# Side-chain swaps in a minibinder for a DUF4252 protein

Our target is a DUF4252 domain-containing protein from Prevotellaceae.

Target sequence: MLTMLPIWGCAQAQQGLNVGALFDGKVVTKAQMRDAEVVEVKVKGRALSKYNLDFYRSYGFQATPEQKAKVDEMVERDRQNAVSSETTRKDGGTTVILTMTPDGPVNRFLCYIAKHNGKRTTLNVVYMEGRVRNIGELRRLIK

Starting binder sequence: EERPRRYHVEIDGDNNDRADRLVDALIELVGIVAPENGDDDDRFERYWKRLKELIRAIAEAAEQ

Structure prediction before any mutation:
Amino acid sequence: MLTMLPIWGCAQAQQGLNVGALFDGKVVTKAQMRDAEVVEVKVKGRALSKYNLDFYRSYGFQATPEQKAKVDEMVERDRQNAVSSETTRKDGGTTVILTMTPDGPVNRFLCYIAKHNGKRTTLNVVYMEGRVRNIGELRRLIK
Amino acid sequence: EERPRRYHVEIDGDNNDRADRLVDALIELVGIVAPENGDDDDRFERYWKRLKELIRAIAEAAEQ
Repeated sequence: MLTMLPIWGCAQAQQGLNVGALFDGKVVTKAQMRDAEVVEVKVKGRALSKYNLDFYRSYGFQATPEQKAKVDEMVERDRQNAVSSETTRKDGGTTVILTMTPDGPVNRFLCYIAKHNGKRTTLNVVYMEGRVRNIGELRRLIK
Repeated sequence: EERPRRYHVEIDGDNNDRADRLVDALIELVGIVAPENGDDDDRFERYWKRLKELIRAIAEAAEQ
């Protein structure tokens, strides 16, 4: 009977973002995950220090048009609250990079990559936070 | 052909070489889709496939 609610101390780095619903399984249900080829990654600790990041979380999957529409709406809502945004549109894909309002000294970034792939679209939603000053610095650190 | 159910990888604490390579691959994915790289459809798909293979290998090793 005990409901296994989210552990407050472990999963809160992306709180306040509309795309959080994607990470919480509200777009791709458990039953849909195999067909969607879901890939989730969460990174903390020393692996990120060379990028001046403290936390990385991503959710990638092969989206149906309906699922893509849901994620697009979430990203648009987050874009409306962003400090700045960059959108790049090329054949077969769209990239949105949002700089969100800092949380004290912690800078926060959302990357949304959508690439058309036949009947589905490959979506990857990436959340990052840390002391890195902006996306430009991150690009310079990537080599 | 057998396909993985889903991939979920968490990396916390001290690193190893696989974790470092995974993080580098994830960050490079962001760099590949940055403004200068929108033209190369095949490059993105190859990178995405390689990323999934790396994550699968890490997940399988963690199950040992």

Everything we say here about structures and binding comes from computer predictions, not from measurements.

## Step 1: Glu45→Asp

We begin by shortening Glu45, in the binder's second helix. We cannot say what it touches, because the starting design has no reliable placement on the target. Predicted binding is unchanged. The variant is just as hard to place, so we keep the starting design as our parent sequence, the best so far.

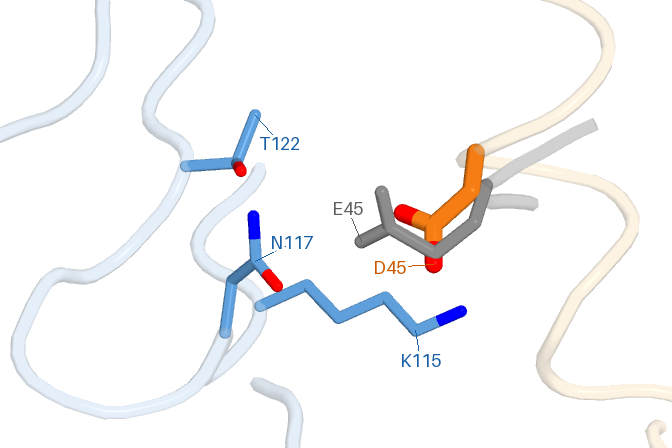
Binder Glu45→Asp with target Lys115, Asn117 and Thr122, showing the old side chain in gray, the new one in orange and the target's residues in blue. Here and below, any dashes link polar atoms that lie close in one sampled model; the text counts only contacts that most of the models share.

## Step 2: Arg5→Lys

Next, Arg5, a binder loop residue with no known partner, becomes lysine. The variant scores level with the parent sequence. Trading one positive side chain for another leaves the binding mode unresolved.

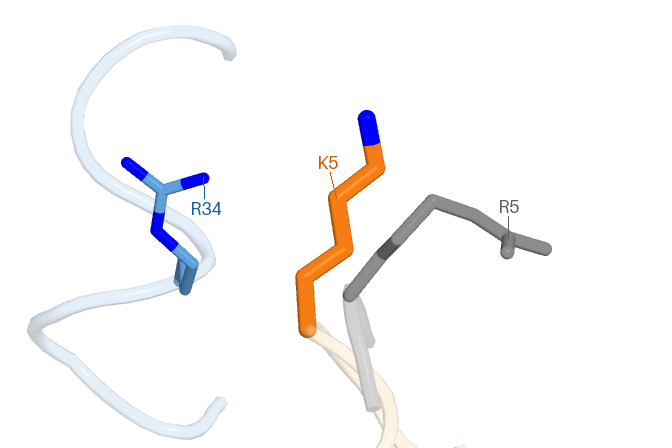
Binder Arg5→Lys with target Arg34.

## Step 3: Val23→Ile

In the binder's first helix, we add a carbon to Val23, whose contacts are also unknown. This swap is predicted to be harmless. It brings no dependable placement either, and we set it aside.

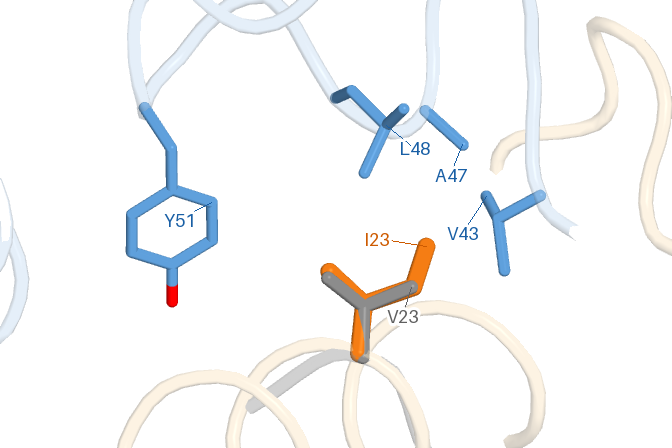
Binder Val23→Ile with target Val43, Ala47, Leu48 and Tyr51.

## Step 4: Arg6→Tyr and Trp48→Leu

Now two binder residues change together, Arg6 in a loop and Trp48 in the second helix, neither with contacts we can trust. Predicted binding stays about the same. With no defined interface to disturb, this tells us little about either position.

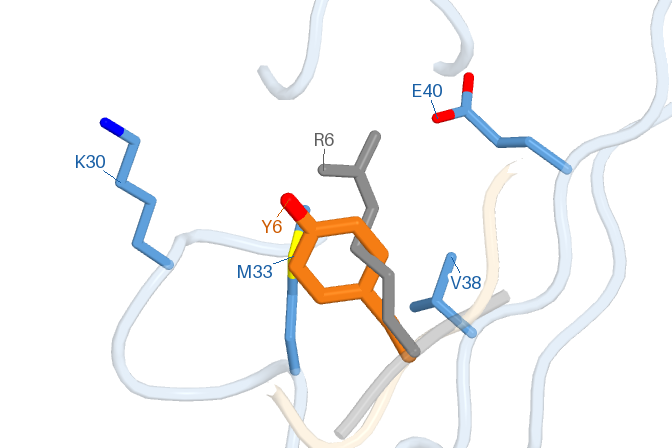
Binder Arg6→Tyr with target Lys30, Met33, Val38 and Glu40.

## Step 5: Glu28→Tyr

Back in the binder's first helix, Glu28, still without an assigned partner, gives way to an aromatic ring. The variant is predicted to bind neither better nor worse. Its position on the target remains uncertain, and the parent sequence stands.

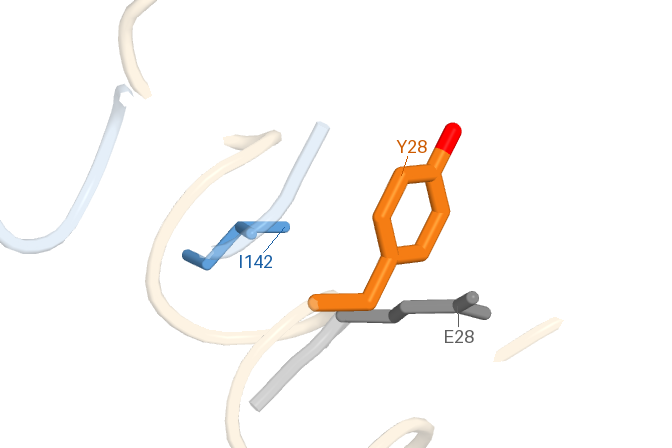
Binder Glu28→Tyr with target Ile142.

## Step 6: Gly31→Phe

Further along that helix, the binder's Gly31 has no side chain and no established contacts. We make it phenylalanine. Predicted binding is greatly improved, and this becomes the parent sequence.

We now have a defined complex. The ring settles against the target's Ile97, Ile135, Leu138, Arg139 and Ile142, a largely hydrophobic patch. It probably supplies an anchor that glycine could not, and replacing glycine may also steady the helix.

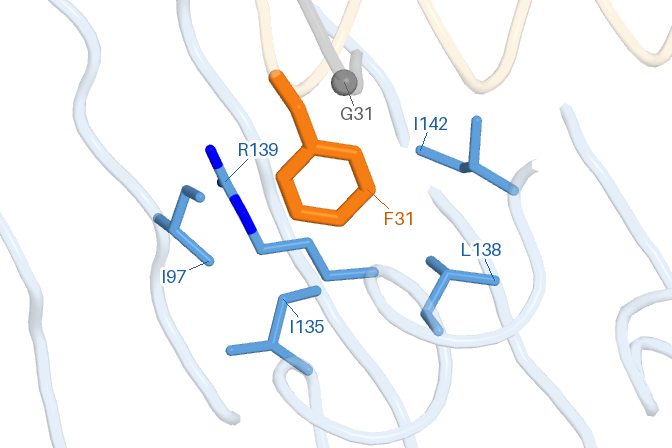
Binder Gly31→Phe with target Ile97, Ile135, Leu138, Arg139 and Ile142.

## Step 7: Leu26→Arg

Leu26, in the binder's first helix, rests against the target's Val41 and Tyr56. With arginine in its place, the design is predicted to bind far worse. It can no longer be placed reliably, likely because a long, charged side chain is costly to bury against this nonpolar surface.

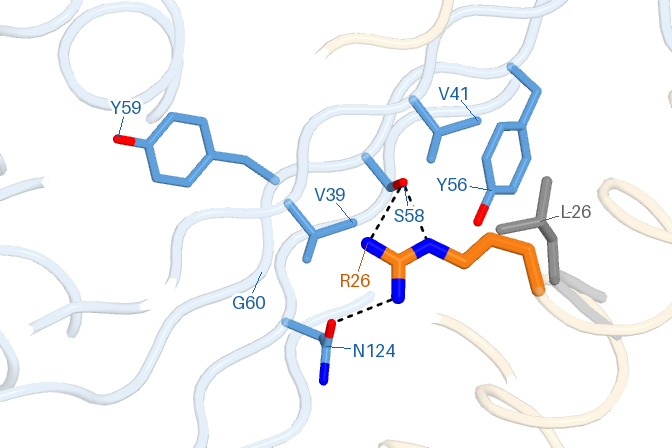
Binder Leu26→Arg with target Val39, Val41, Tyr56, Ser58, Tyr59, Gly60 and Asn124.

## Step 8: Asp14→Leu and Ala34→Lys

The binder's Asp14 sits in a loop without a lasting target contact, while its helical Ala34 lies against target Lys90. Swapping both leaves predicted binding unchanged.

Leu14 only grazes target Ala47, and Lys34 brushes target Thr88 and Lys90. Elsewhere, binder Asp41 gains a salt bridge to target Lys115. These additions bring no net benefit, and we keep neither swap.

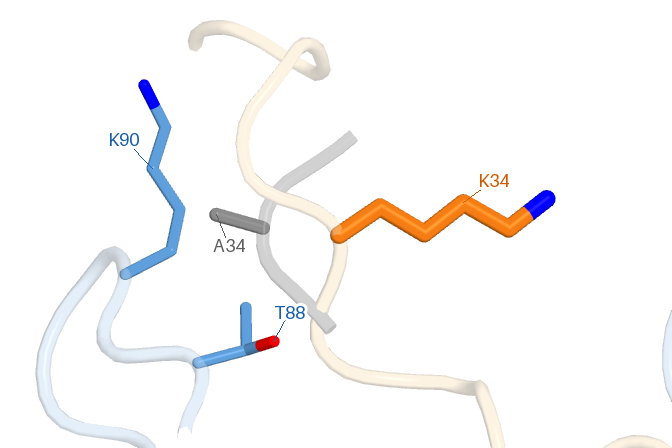
Binder Ala34→Lys with target Thr88 and Lys90.

## Step 9: Glu1→Met and Arg6→His

At the binder's tip, Glu1 makes no regular contact. Its loop residue Arg6 lies against target Met33 and Val38 and forms a salt bridge with target Glu40. The double swap scores far below the parent sequence.

Met1 finds no partner, and His6 keeps the packing but loses the salt bridge. Despite new contacts elsewhere, the binder's Tyr7, Val9 and Gly13 also give up contacts along the target's strand. We suspect position 6, though this pair cannot separate the two swaps.

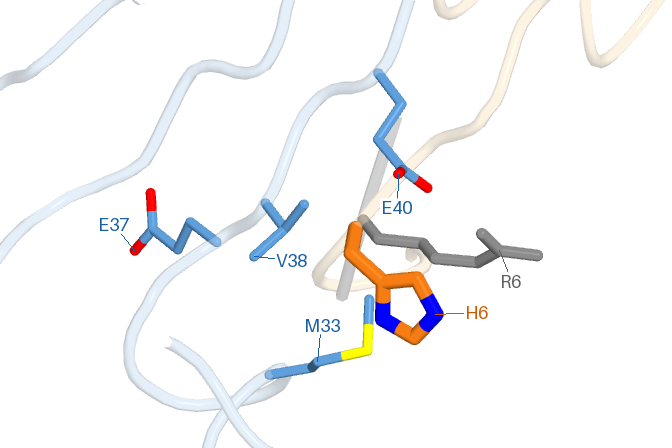
Binder Arg6→His with target Met33, Glu37, Val38 and Glu40.

## Step 10: Arg6→Tyr

Here we change only the binder's Arg6, the partner of target Met33, Val38 and Glu40. The swap is predicted to be harmful.

Tyrosine keeps the packing and also reaches target Arg34, but cannot form the salt bridge. Binder Tyr7, Val9 and Trp48 lose packing against target Val39 or Val41, while His8 and Val23 gain some elsewhere. The charge pair probably helps hold the binder's strand in place. Step 4 included this same swap, but had no defined interface in which to reveal a cost.

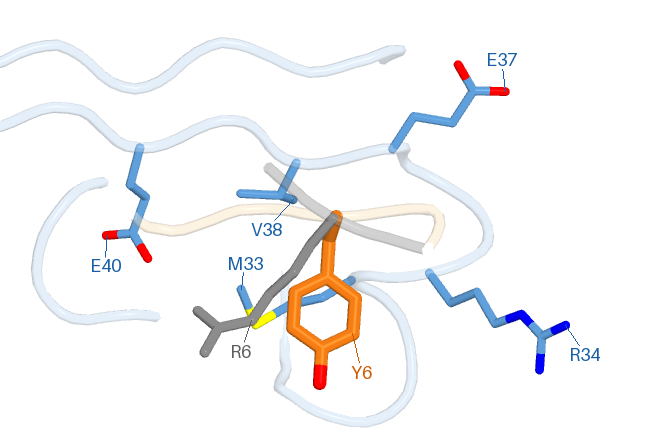
Binder Arg6→Tyr with target Met33, Arg34, Glu37, Val38 and Glu40.

## Step 11: Arg6→Glu and Ile11→Thr

We now reverse the charge that binder Arg6 presents to target Glu40. We also change Ile11, in the binder's strand, which touches target Val43 and makes backbone hydrogen bonds with target Lys42 and Lys44. Predicted binding is reduced.

Thr11 retains those contacts, but Glu6 has only a glancing contact with target Val38, and binder Asp12 and Gly13 let go of target Lys44. Losing the salt bridge again is a plausible cause, although the more polar threonine may contribute. Arg6 and Ile11 stay.

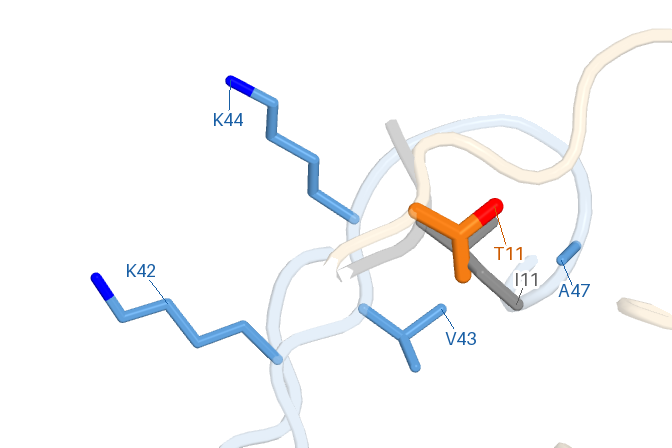
Binder Ile11→Thr with target Lys42, Val43, Lys44 and Ala47.

## Step 12: Glu28→His

Glu28, in the binder's first helix, just skims target Ile142. Histidine here scores about the same as the parent sequence. Its ring makes fuller contact with Ile142, and binder Leu51 reaches target Val39, but the extra packing seems to matter little. We keep glutamate.

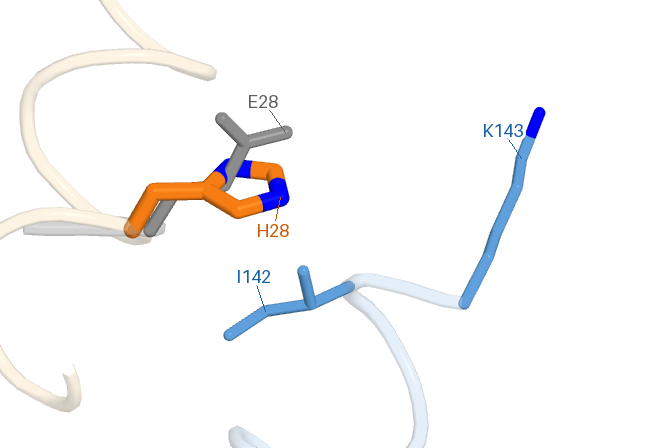
Binder Glu28→His with target Ile142 and Lys143.

## Step 13: Pro35→Glu

At the end of the same helix, the binder's Pro35 makes slight contact with target Lys90. With glutamate there, the design is predicted to bind better, and it becomes our parent sequence.

Glu35 forms a salt bridge with target Arg139. The interface also shifts: binder Val33 meets target Lys115, for instance, while binder Phe31 leaves target Ile97. The gain may come from the charge pair, from freeing the backbone of proline's constraint, or from both.

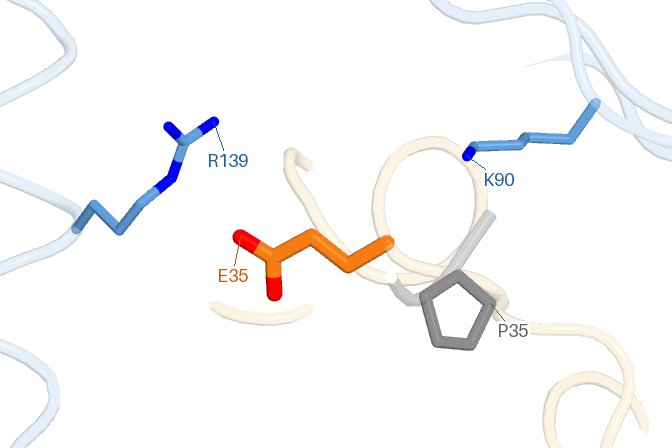
Binder Pro35→Glu with target Lys90 and Arg139.

## Step 14: Leu26→Pro

We return to the binder's Leu26, which touches target Val41 and Tyr56 and now also hydrogen-bonds to Tyr56 through its backbone. Proline is predicted to be very harmful. The binder again loses its defined placement. Proline has no amide hydrogen and tends to kink a helix, so it probably distorts the one carrying Phe31.

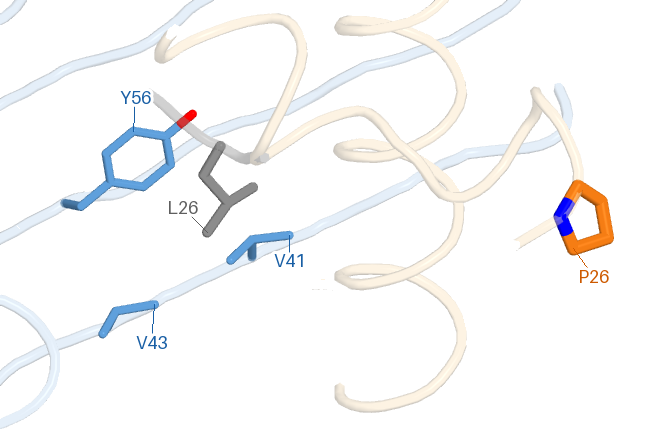
Binder Leu26→Pro, laid onto the earlier design's pose, with target Val41, Val43 and Tyr56.

## Step 15: Gly13→Asp and Leu26→Ala

Gly13, in the loop after the binder's strand, makes a backbone hydrogen bond with target Arg46. We swap it along with binder Leu26, the neighbor of target Val41 and Tyr56. This variant scores above the parent sequence, and both swaps carry forward.

Asp13 forms a salt bridge and hydrogen bonds with target Arg46, lies against target Gly45, and pairs its backbone with target Lys44. Meanwhile, binder Asp12 and Asp14 lose their salt bridges. Ala26 keeps only its packing with target Tyr56, but binder Val23, Ile27 and Val30 gain hydrophobic contacts.

Aspartate may secure the loop, and alanine, which is neither charged nor a helix breaker, may let the helix settle closer. We cannot credit either swap alone.

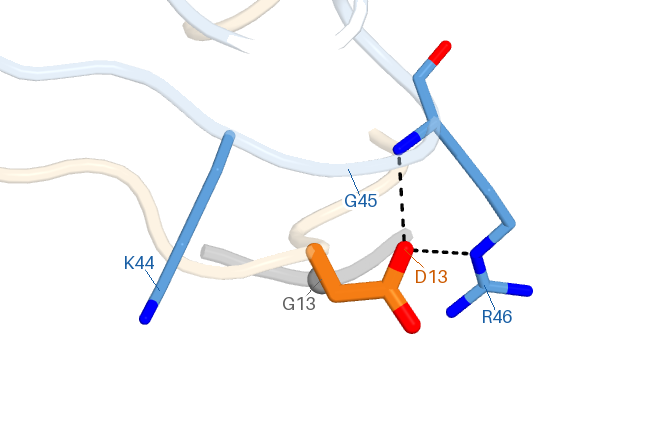
Binder Gly13→Asp with target Lys44, Gly45 and Arg46.

## Step 16: His8→Arg

His8, in the binder's strand, lies against target Glu40. When it becomes arginine, predicted binding is unchanged. Arg8 touches Glu40 without forming a salt bridge, so a nearby opposite charge is apparently not enough. Histidine stays.

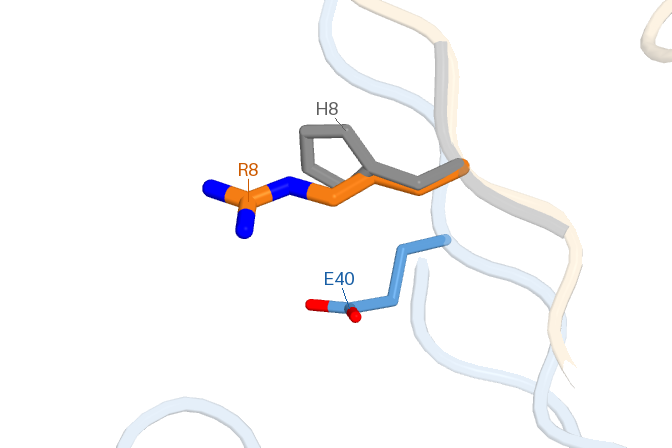
Binder His8→Arg with target Glu40.

## Step 17: Asp24→Arg and Glu45→Asp

Asp24, in the binder's first helix, has a salt bridge to target Lys50 and a hydrogen bond to target Tyr51. Glu45, in its second helix, grazes target Asn117. Together, the two swaps are predicted to be harmless.

Arg24 instead leans on target Ile142 and hydrogen-bonds to its backbone. Asp45 brushes target Lys115, and binder Phe44 gains target Ile113. The new contacts may simply offset the lost ones, and the parent sequence stands.

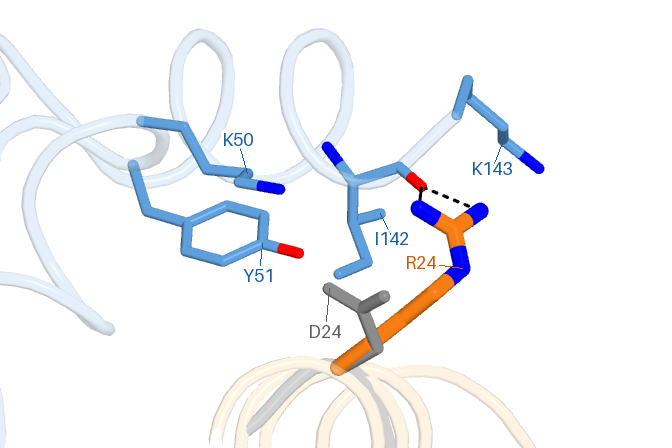
Binder Asp24→Arg with target Lys50, Tyr51, Ile142 and Lys143.

## The resulting design

Our best design comes from step 15 and carries Gly13→Asp, Leu26→Ala, Gly31→Phe and Pro35→Glu. It has a confidently modelled interface and is predicted to bind far better than the starting design.

Final binder sequence: EERPRRYHVEIDDDNNDRADRLVDAAIELVFIVAEENGDDDDRFERYWKRLKELIRAIAEAAEQ

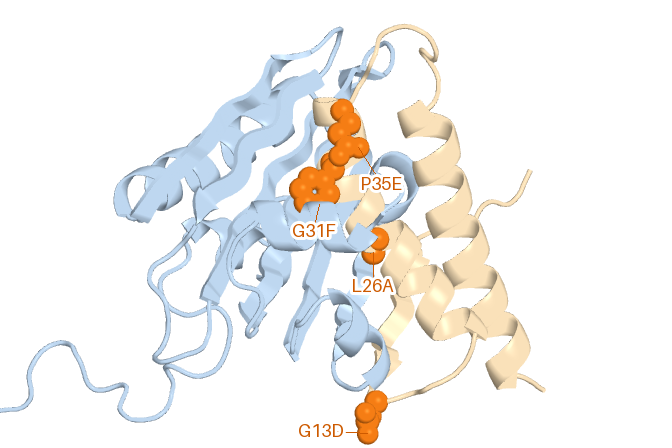
The final complex, with the target in pale blue, the binder in pale orange and the side chains that differ from the start as orange spheres.

## What this target wants

The predictions favor a hydrophobic anchor at binder position 31, where phenylalanine meets the target's Ile135, Leu138, Arg139 and Ile142. Binder Val23, Ile27 and Val30 extend that nonpolar face. From the second helix, Phe44 and Trp48 lie against the target's sheet, though neither is tested alone.

They also favor a binder strand whose residues 7, 9 and 11 pair their backbones with target residues 38 to 44, with hydrophobic side chains against target Val39, Val41 and Val43. Charges flank this strand: binder Arg6 meets target Glu40, and binder Asp13, introduced as part of a pair, meets target Arg46.

At binder position 26, the predictions favor a nonpolar, helix-friendly residue such as alanine or leucine. At position 35 they prefer glutamate to proline, although its salt bridge is absent from the final model.

What we would avoid is arginine or proline at binder position 26, and giving up Arg6. The swaps tried at binder positions 8, 24, 28 and 34 alter contacts without improving predicted binding, so a new contact alone is no reason to keep a swap.